The target was a tautomerase family protein from Gammaproteobacteria, possibly a single domain of it. The site comprised its N-terminal strand and the adjoining loop and helix.

Target sequence: MPFVSVKTVKGLFNEIQKQEVMDGISDLLVKVAAGGEDRFQQAVWVIIEEQEPGNWSLGDNSPELEASRQKRGTGKS

Starting minibinder, 82 residues: MKKTIEVDLPSEEHLLKKILELFAEAVLNQEEGDVVEYIIRHKGKPVAVVDVYRKSENELTLRAVFISEKGKYPLEMNISLN

This is the structural model for those sequences.
Amino acid sequence: MPFVSVKTVKGLFNEIQKQEVMDGISDLLVKVAAGGEDRFQQAVWVIIEEQEPGNWSLGDNSPELEASRQKRGTGKS
Amino acid sequence: MKKTIEVDLPSEEHLLKKILELFAEAVLNQEEGDVVEYIIRHKGKPVAVVDVYRKSENELTLRAVFISEKGKYPLEMNISLN
């Protein structure tokens, strides 16, 4: 049975938006099943887990985020 | 193998829908072991960075960082296909 876990920071989504996330995932995965993935012919479980902002660390090592820092940088390398 | 794709978003209100579309497309089409990064821009400004890693046939992780004037907001989606 497909299981989707969504982890995010508390306050990013209001209650309506959280429902939109869960419904949107389910709807899109139904389309994936229609595209030939037999594993999505079963019900999809979706859960949203929220963490306080202070319990979250981003680890800013994304190339785009790194490039943006260097472009704006006051500290030179 | 990692590749980066630029995405232009016509409205910030469509950001969540776009991320869900990338997630579903990756579940259908992304090859095992691949990392695909999407840089989503609106009016030339990055509004999200999305990394999608297909760990195996049955496991995929999407990590997004939403970029706003107030800061950066994380989102992680994991799918397990028993």
């Amino acid at each position: 049975m497909p299981f989707v876990s969504v982890k995010t920071v508390k306050g990013l989504f209001n209650e309506i938006q959280k429902q939109e996330v869960m419904d949107g995932i389910s709807d899109l995965l139904v389309k994936v099943a229609a595209g030939g993935e037999d594993r999505f012919q079963q019900a999809v479980w979706v859960i949203i887990e929220e963490q306080e902002p202070g319990n979250w660390s981003l680890g800013d090592n994304s190339p785009e985020l790194e490039a943006s820092r260097q472009k704006r940088g006051t500290g030179k390398s | 193998m990692k590749k980066t794709i630029e995405v232009d978003l016509p409205s910030e209100e469509h950001l969540l829908k776009k991320i869900l579309e990338l997630f579903a497309e990756a579940v259908l089409n992304q090859e095992e072991g691949d990392v695909v990064e999407y840089i989503i821009r609106h009016k030339g400004k990055p509004v999200a960075v999305v990394d999608v890693y297909r760990k195996s046939e049955n496991e995929l992780t999407l990590r997004a960082v939403f970029i706003s004037e107030k800061g950066k907001y994380p989102l992680e989606m994991n799918i397990s296909l028993n």

In the starting design, binder strand 5 paired with the target strand from F3 to T8, while binder helix 1 lay against the target helix bearing V21, I25 and L28. All structures and effects described here were computed, and none was checked by experiment. Each mutant was made from, and compared with, the best design so far, called the template.

Mutant 1 carried the swaps E37R, K72L and S80D. Binder E37 and K72 had only grazed target S62 and L58, respectively, and S80 had shared a backbone hydrogen bond with target F3. Predicted affinity was higher, and this mutant became the template. In a shifted pose, R37 met target P63 and formed a salt bridge with E66, L72 packed against target L58 and E64, and D80 kept the backbone bond. Both charge pairing and added nonpolar contact may have helped.

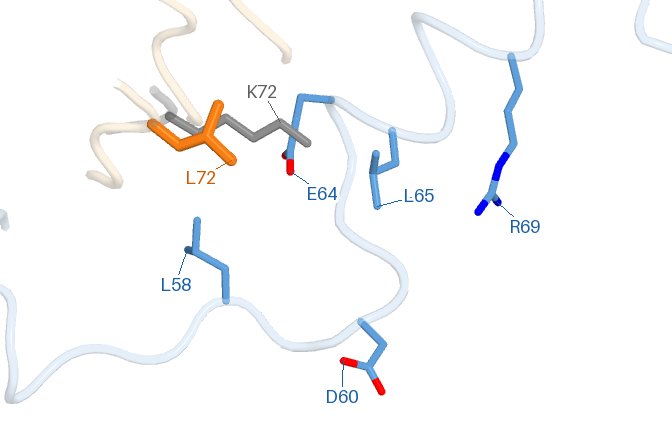
K72L, with the old side chain gray, the new one orange, and target L58, E64 and L65 blue. Only one of the repeated predictions is pictured each time, with dashes for its possible hydrogen bonds; the discussion ignores those that don't recur across predictions.

Mutant 2 combined F66Q, L75M and D80Y. Binder F66 had rested on target L12, L75 on target V6, T8, L12 and F13, and D80 had paired with target F3. The predicted effect was negative, so the template stood. The pose shifted and Y80 packed against F3, but Q66 scarcely reached L12 and M75 lost it. Uncovering that leucine plausibly outweighed the new aromatic contact.

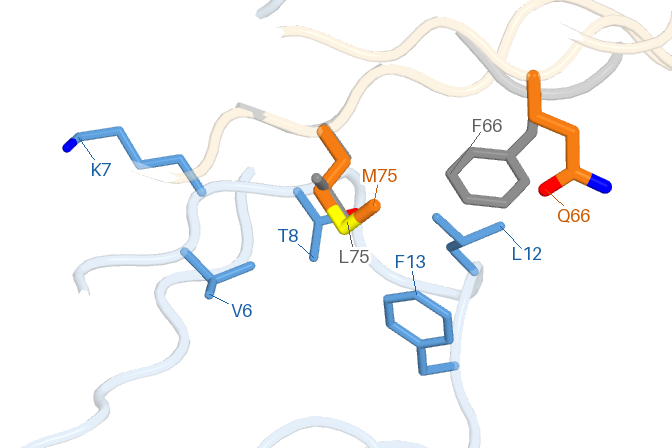
L75M and F66Q beside target V6, T8, L12 and F13.

Mutant 3 introduced L16M, A24S and D80E, at positions that had contacted target V21, L28 and the F3 backbone, respectively. Predicted affinity was essentially unchanged, and the swaps were not kept. M16 additionally reached target F13, S24 only brushed the target helix, and E80 retained the backbone bond. Small gains and losses may have cancelled.

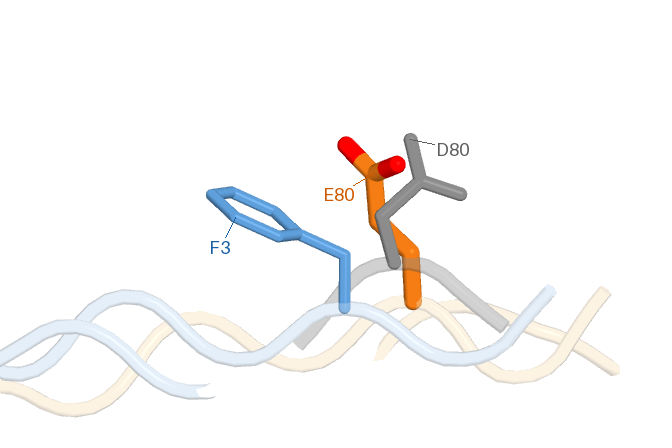
D80E opposite target F3.

Mutant 4 carried L16A, K18V and Y53V. Binder L16 had lain against target V21, while K18 and Y53 had no steady partners. The swaps were predicted to strengthen binding and were carried forward. A16 met target Q17 and E20, binder L20 gained target E20 and V21, and binder F23 gained I25, although contacts with target V32 were lost. Neither new valine engaged the target, suggesting that the small alanine let the helices settle differently.

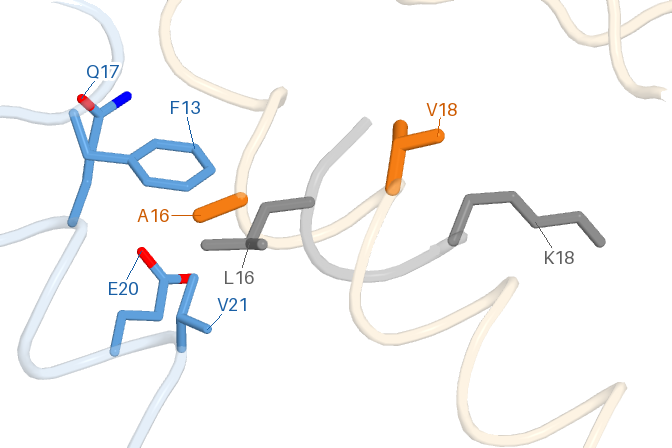
L16A and K18V with target F13, Q17, E20 and V21.

Mutant 5 paired L15N with D80A. Binder L15 had touched target F13, and D80 the backbone of target F3. The predicted effect was positive, making this the new template. N15 lay against target L12, binder A16 picked up F13, and A80 preserved the strand pairing, which needs no charged side chain. The contribution of each swap could not be separated.

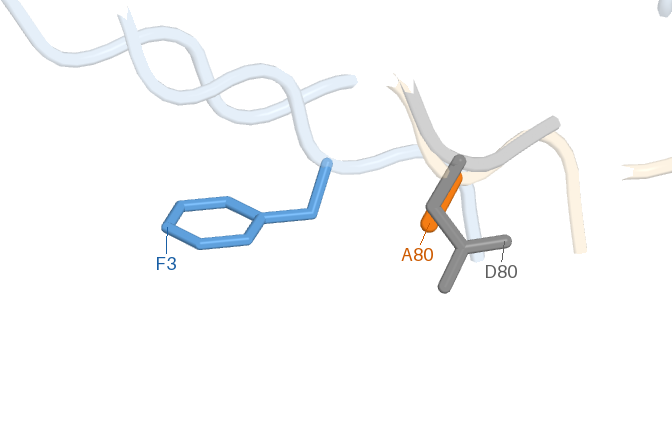
D80A opposite target F3.

Mutant 6 contained G44A and M77D. Binder G44 had skimmed target K71, whereas M77 had nestled among target V4, V6 and I25. Predicted affinity was far lower, and the mutant was discarded. The binder adopted a different pose, with neither new residue in steady contact. A short, charged aspartate probably could not occupy that hydrophobic patch, since burial would strip it of water.

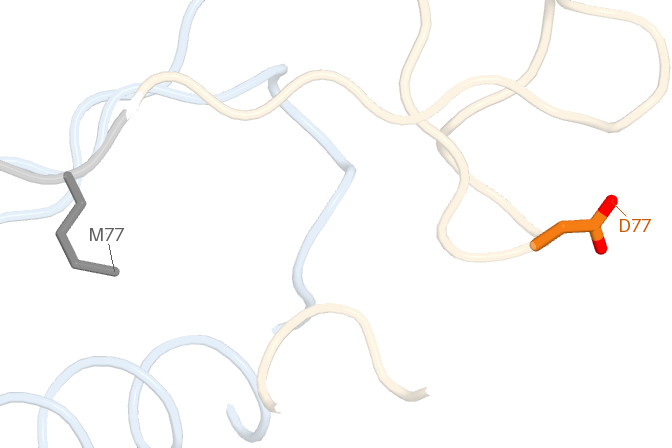
M77D, with the old binder laid onto the mutant's pose and no target residues drawn.

Mutant 7 combined M77E, at the same patch, with N78D, where the backbone had bonded to target S5. The pair was predicted to weaken binding greatly and was dropped. No reliable pose emerged, so new contacts could not be assigned. The cost of burying a carboxylate at position 77 was again a likely cause.

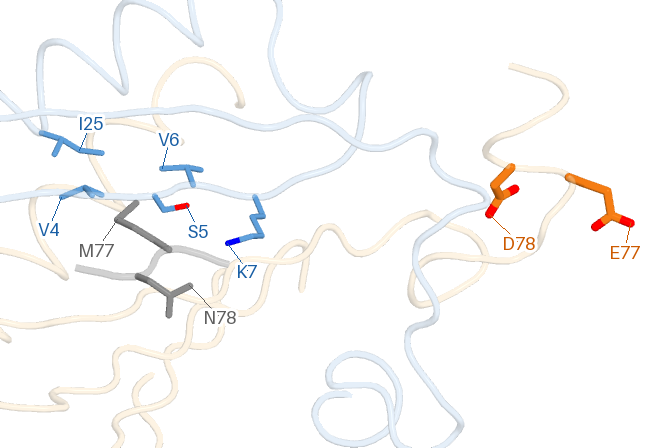
M77E and N78D laid onto the template's pose, near target V4, S5, V6 and I25.

Mutant 8 carried A16L, V49I and M77I. Binder A16 had touched target F13 and Q17, V49 nothing consistently, and M77 target V4, V6 and I25. The predicted effect was strongly negative, and the template was retained. I49 reached target L65, but I77 held only V6, and L16 took over target E20 and V21 from binder L20. Shorter reach at 77 and extra bulk at 16 may both have hurt.

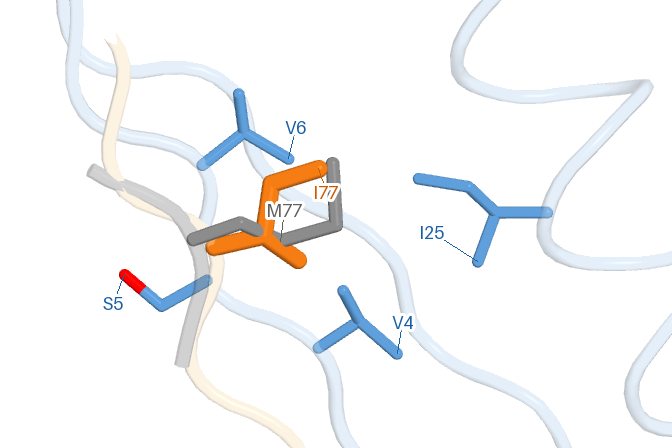
M77I facing target V4, S5, V6 and I25.

Mutant 9 introduced A24F, L75F and A80Y. Binder A24 had grazed target L28, L75 had contacted target V6, T8, L12 and F13, and A80 had paired with target F3. Predicted affinity fell, and no swap was kept. F24 and Y80 packed against target L28 and F3, but F75 lost T8, and binder A16 and L28 also lost contacts. The rings may have disturbed an already close fit.

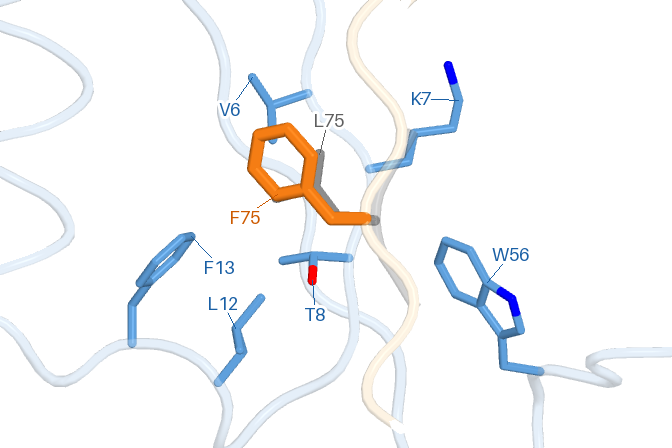
L75F among target V6, T8, L12, F13 and W56.

Mutant 10 paired E6P with M77E. Binder E6 had lightly touched target Q70, and M77 had covered the hydrophobic patch. Binding was predicted to weaken sharply, leaving the template in place. The binder could not be placed with confidence. Charge at 77 remained a likely cause, although proline could also have disrupted binder strand 1.

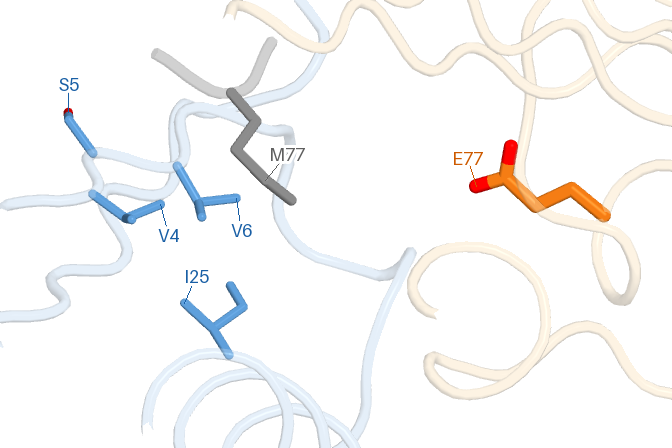
M77E laid onto the template's pose, near target V4, V6 and I25.

Mutant 11 contained V65A, L75K and E76R. Binder V65 had lacked a steady partner, L75 had sat among target V6, T8, L12 and F13, and E76 had made a backbone bond with target K7. This mutant was rejected with far lower predicted affinity. Its pose was uncertain, but lysine was probably ill suited to the largely nonpolar surroundings of position 75.

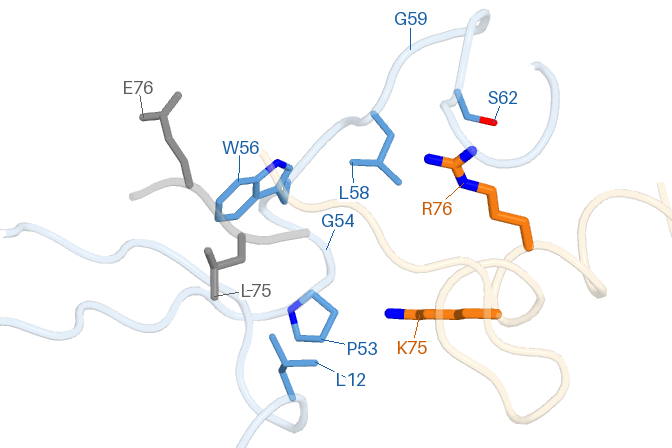
L75K and E76R laid onto the template's pose, with target L12, W56 and L58.

Mutant 12 carried E6N, H14Q and M77V. Binder E6 and H14 had brushed target Q70 and Q17, and M77 had spanned target V4, V6 and I25. The predicted effect was negative, and the swaps were dropped. N6 and Q14 made no steady contact, and V77 reached only V6. Valine, though hydrophobic, appeared too short to span the patch.

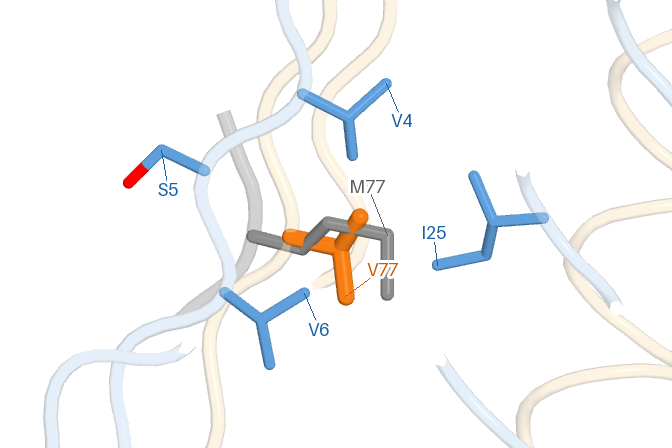
M77V facing target V4, S5, V6 and I25.

Mutant 13 combined F23P and N82F. Binder F23 had packed against target I25, L28 and L29, and N82 had bonded to target M1 through the backbone. Predicted affinity dropped steeply, so the template stood. No dependable pose was obtained. Proline removed a broad nonpolar side chain and probably distorted helix 1, though a role for N82F could not be excluded.

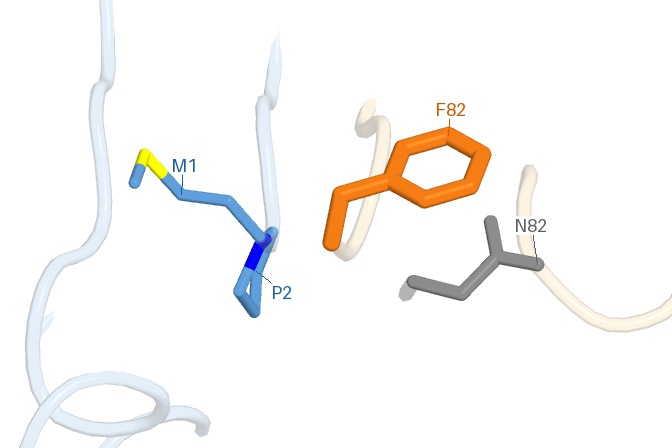
N82F laid onto the template's pose, beside target M1 and P2.

Mutant 14 introduced A16I, V49N and N78E. Binder A16 had contacted target F13 and Q17, V49 had no steady partner, and N78 had paired with target S5. The swaps were predicted to weaken binding and were not adopted. E78 kept the pairing and N49 grazed target E64, while I16 spread onto target E20 and V21 at the expense of binder L20. As in mutant 8, bulk at 16 seemed to displace neighbouring helix contacts.

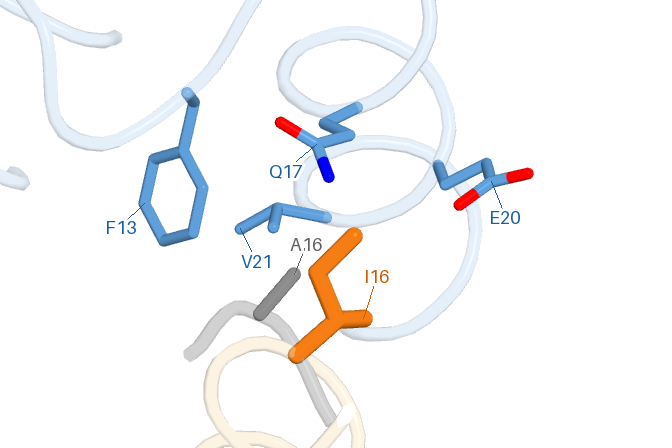
A16I against target F13, Q17, E20 and V21.

Mutant 15 paired I67S with L81Q. Binder I67 had made no lasting target contact, and L81 had rested on target L29. The predicted effect was large and negative, and neither swap was kept. Q81 lay against target M1 instead, and S67 just reached target L65. Losing the leucine pairing may have mattered, as may poorer packing within the binder around position 67.

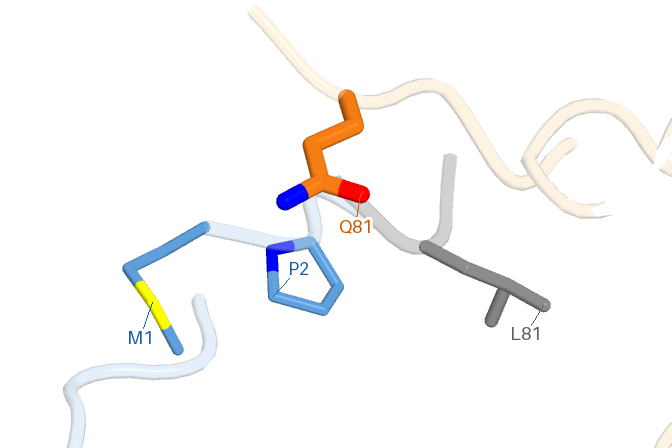
L81Q near target M1 and P2, with the old binder laid onto the mutant's pose.

Mutant 16 carried L28W, N78S and I79F, at binder positions that had contacted target L28, the S5 backbone and V4, respectively. Predicted affinity was lower, and the template was unchanged. W28 added target V32, S78 stayed paired, and F79 added target L29 and F40, while binder L81 lost L29. The larger side chains may have crowded their neighbours, but the contacts did not clearly explain the result.

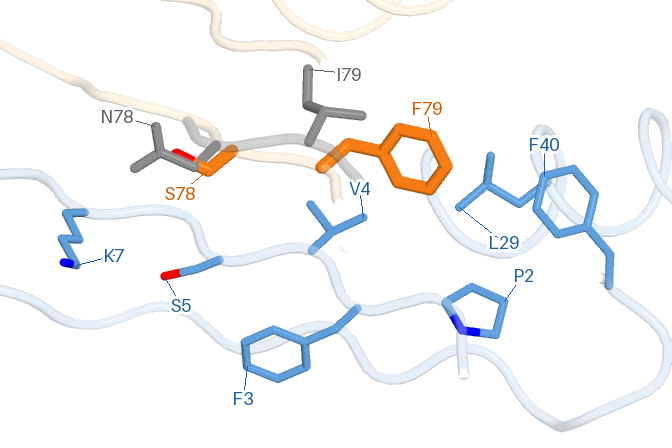
I79F and N78S with target V4, S5, L29 and F40.

Mutant 17 combined H14E, H42N and M77I. Binder H14 had skimmed target Q17, H42 had no steady contact, and M77 had bridged target V4, V6 and I25. Binding was predicted to weaken, and the mutant was set aside. Neither E14 nor N42 engaged the target, I77 touched only V6, and binder L75 lost target V6 and L12. A branched side chain again seemed unable to match methionine's reach.

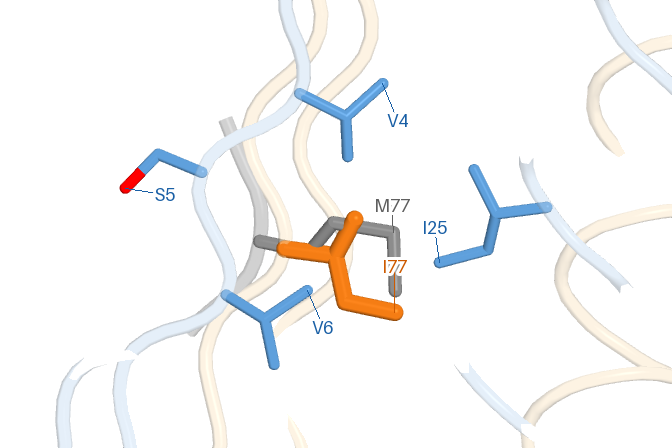
M77I beside target V4, S5, V6 and I25.

Mutant 18 contained Y73F and A80Q. Binder Y73 had lain against target V9, G11 and L12, and A80 had paired with target F3. The predicted effect was about neutral, and the template was retained. Both new residues kept those contacts, suggesting that the tyrosine hydroxyl contributed little.

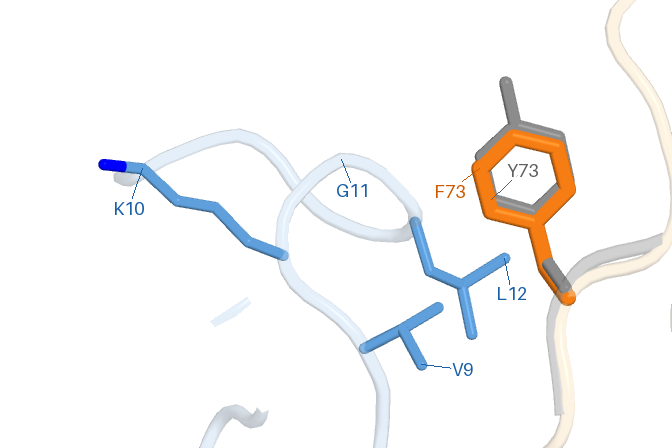
Y73F beside target V9, K10, G11 and L12.

The best design overall was mutant 5, with far higher predicted affinity than the start and a confidently modelled interface. Relative to the start, it carried L15N, L16A, K18V, E37R, Y53V, K72L and S80A.

Final sequence: MKKTIEVDLPSEEHNAKVILELFAEAVLNQEEGDVVRYIIRHKGKPVAVVDVVRKSENELTLRAVFISEKGLYPLEMNIALN

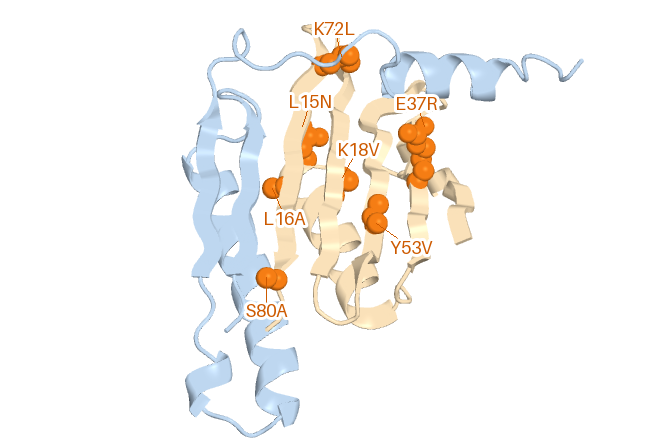
The final complex, with the target pale blue, the binder pale orange, and side chains that differ from the start as orange spheres.

The predictions favored a binder that paired with the target's N-terminal strand through the backbone at positions 74, 76, 78, 80 and 82 and covered the adjacent surface with nonpolar side chains. The strongest case was for long, flexible methionine at 77, spanning target V4, V6 and I25. Leucine at 72, 75 and 81, isoleucine at 79, and tyrosine or phenylalanine at 73 completed that face, with binder F66 covering target L12. Position 80 appeared to accept several side chains, though both mutants with tyrosine there fared worse. On binder helix 1, the favored arrangement placed a small alanine at 16 alongside hydrophobic L20 and F23.

The predictions disfavored charge at binder positions 75 and 77, valine or isoleucine at 77, a polar residue at 81, proline at 23, and aromatic replacements at 75 and 79. Because the swaps were made in groups, these preferences remained inferences, firmest where several mutants agreed.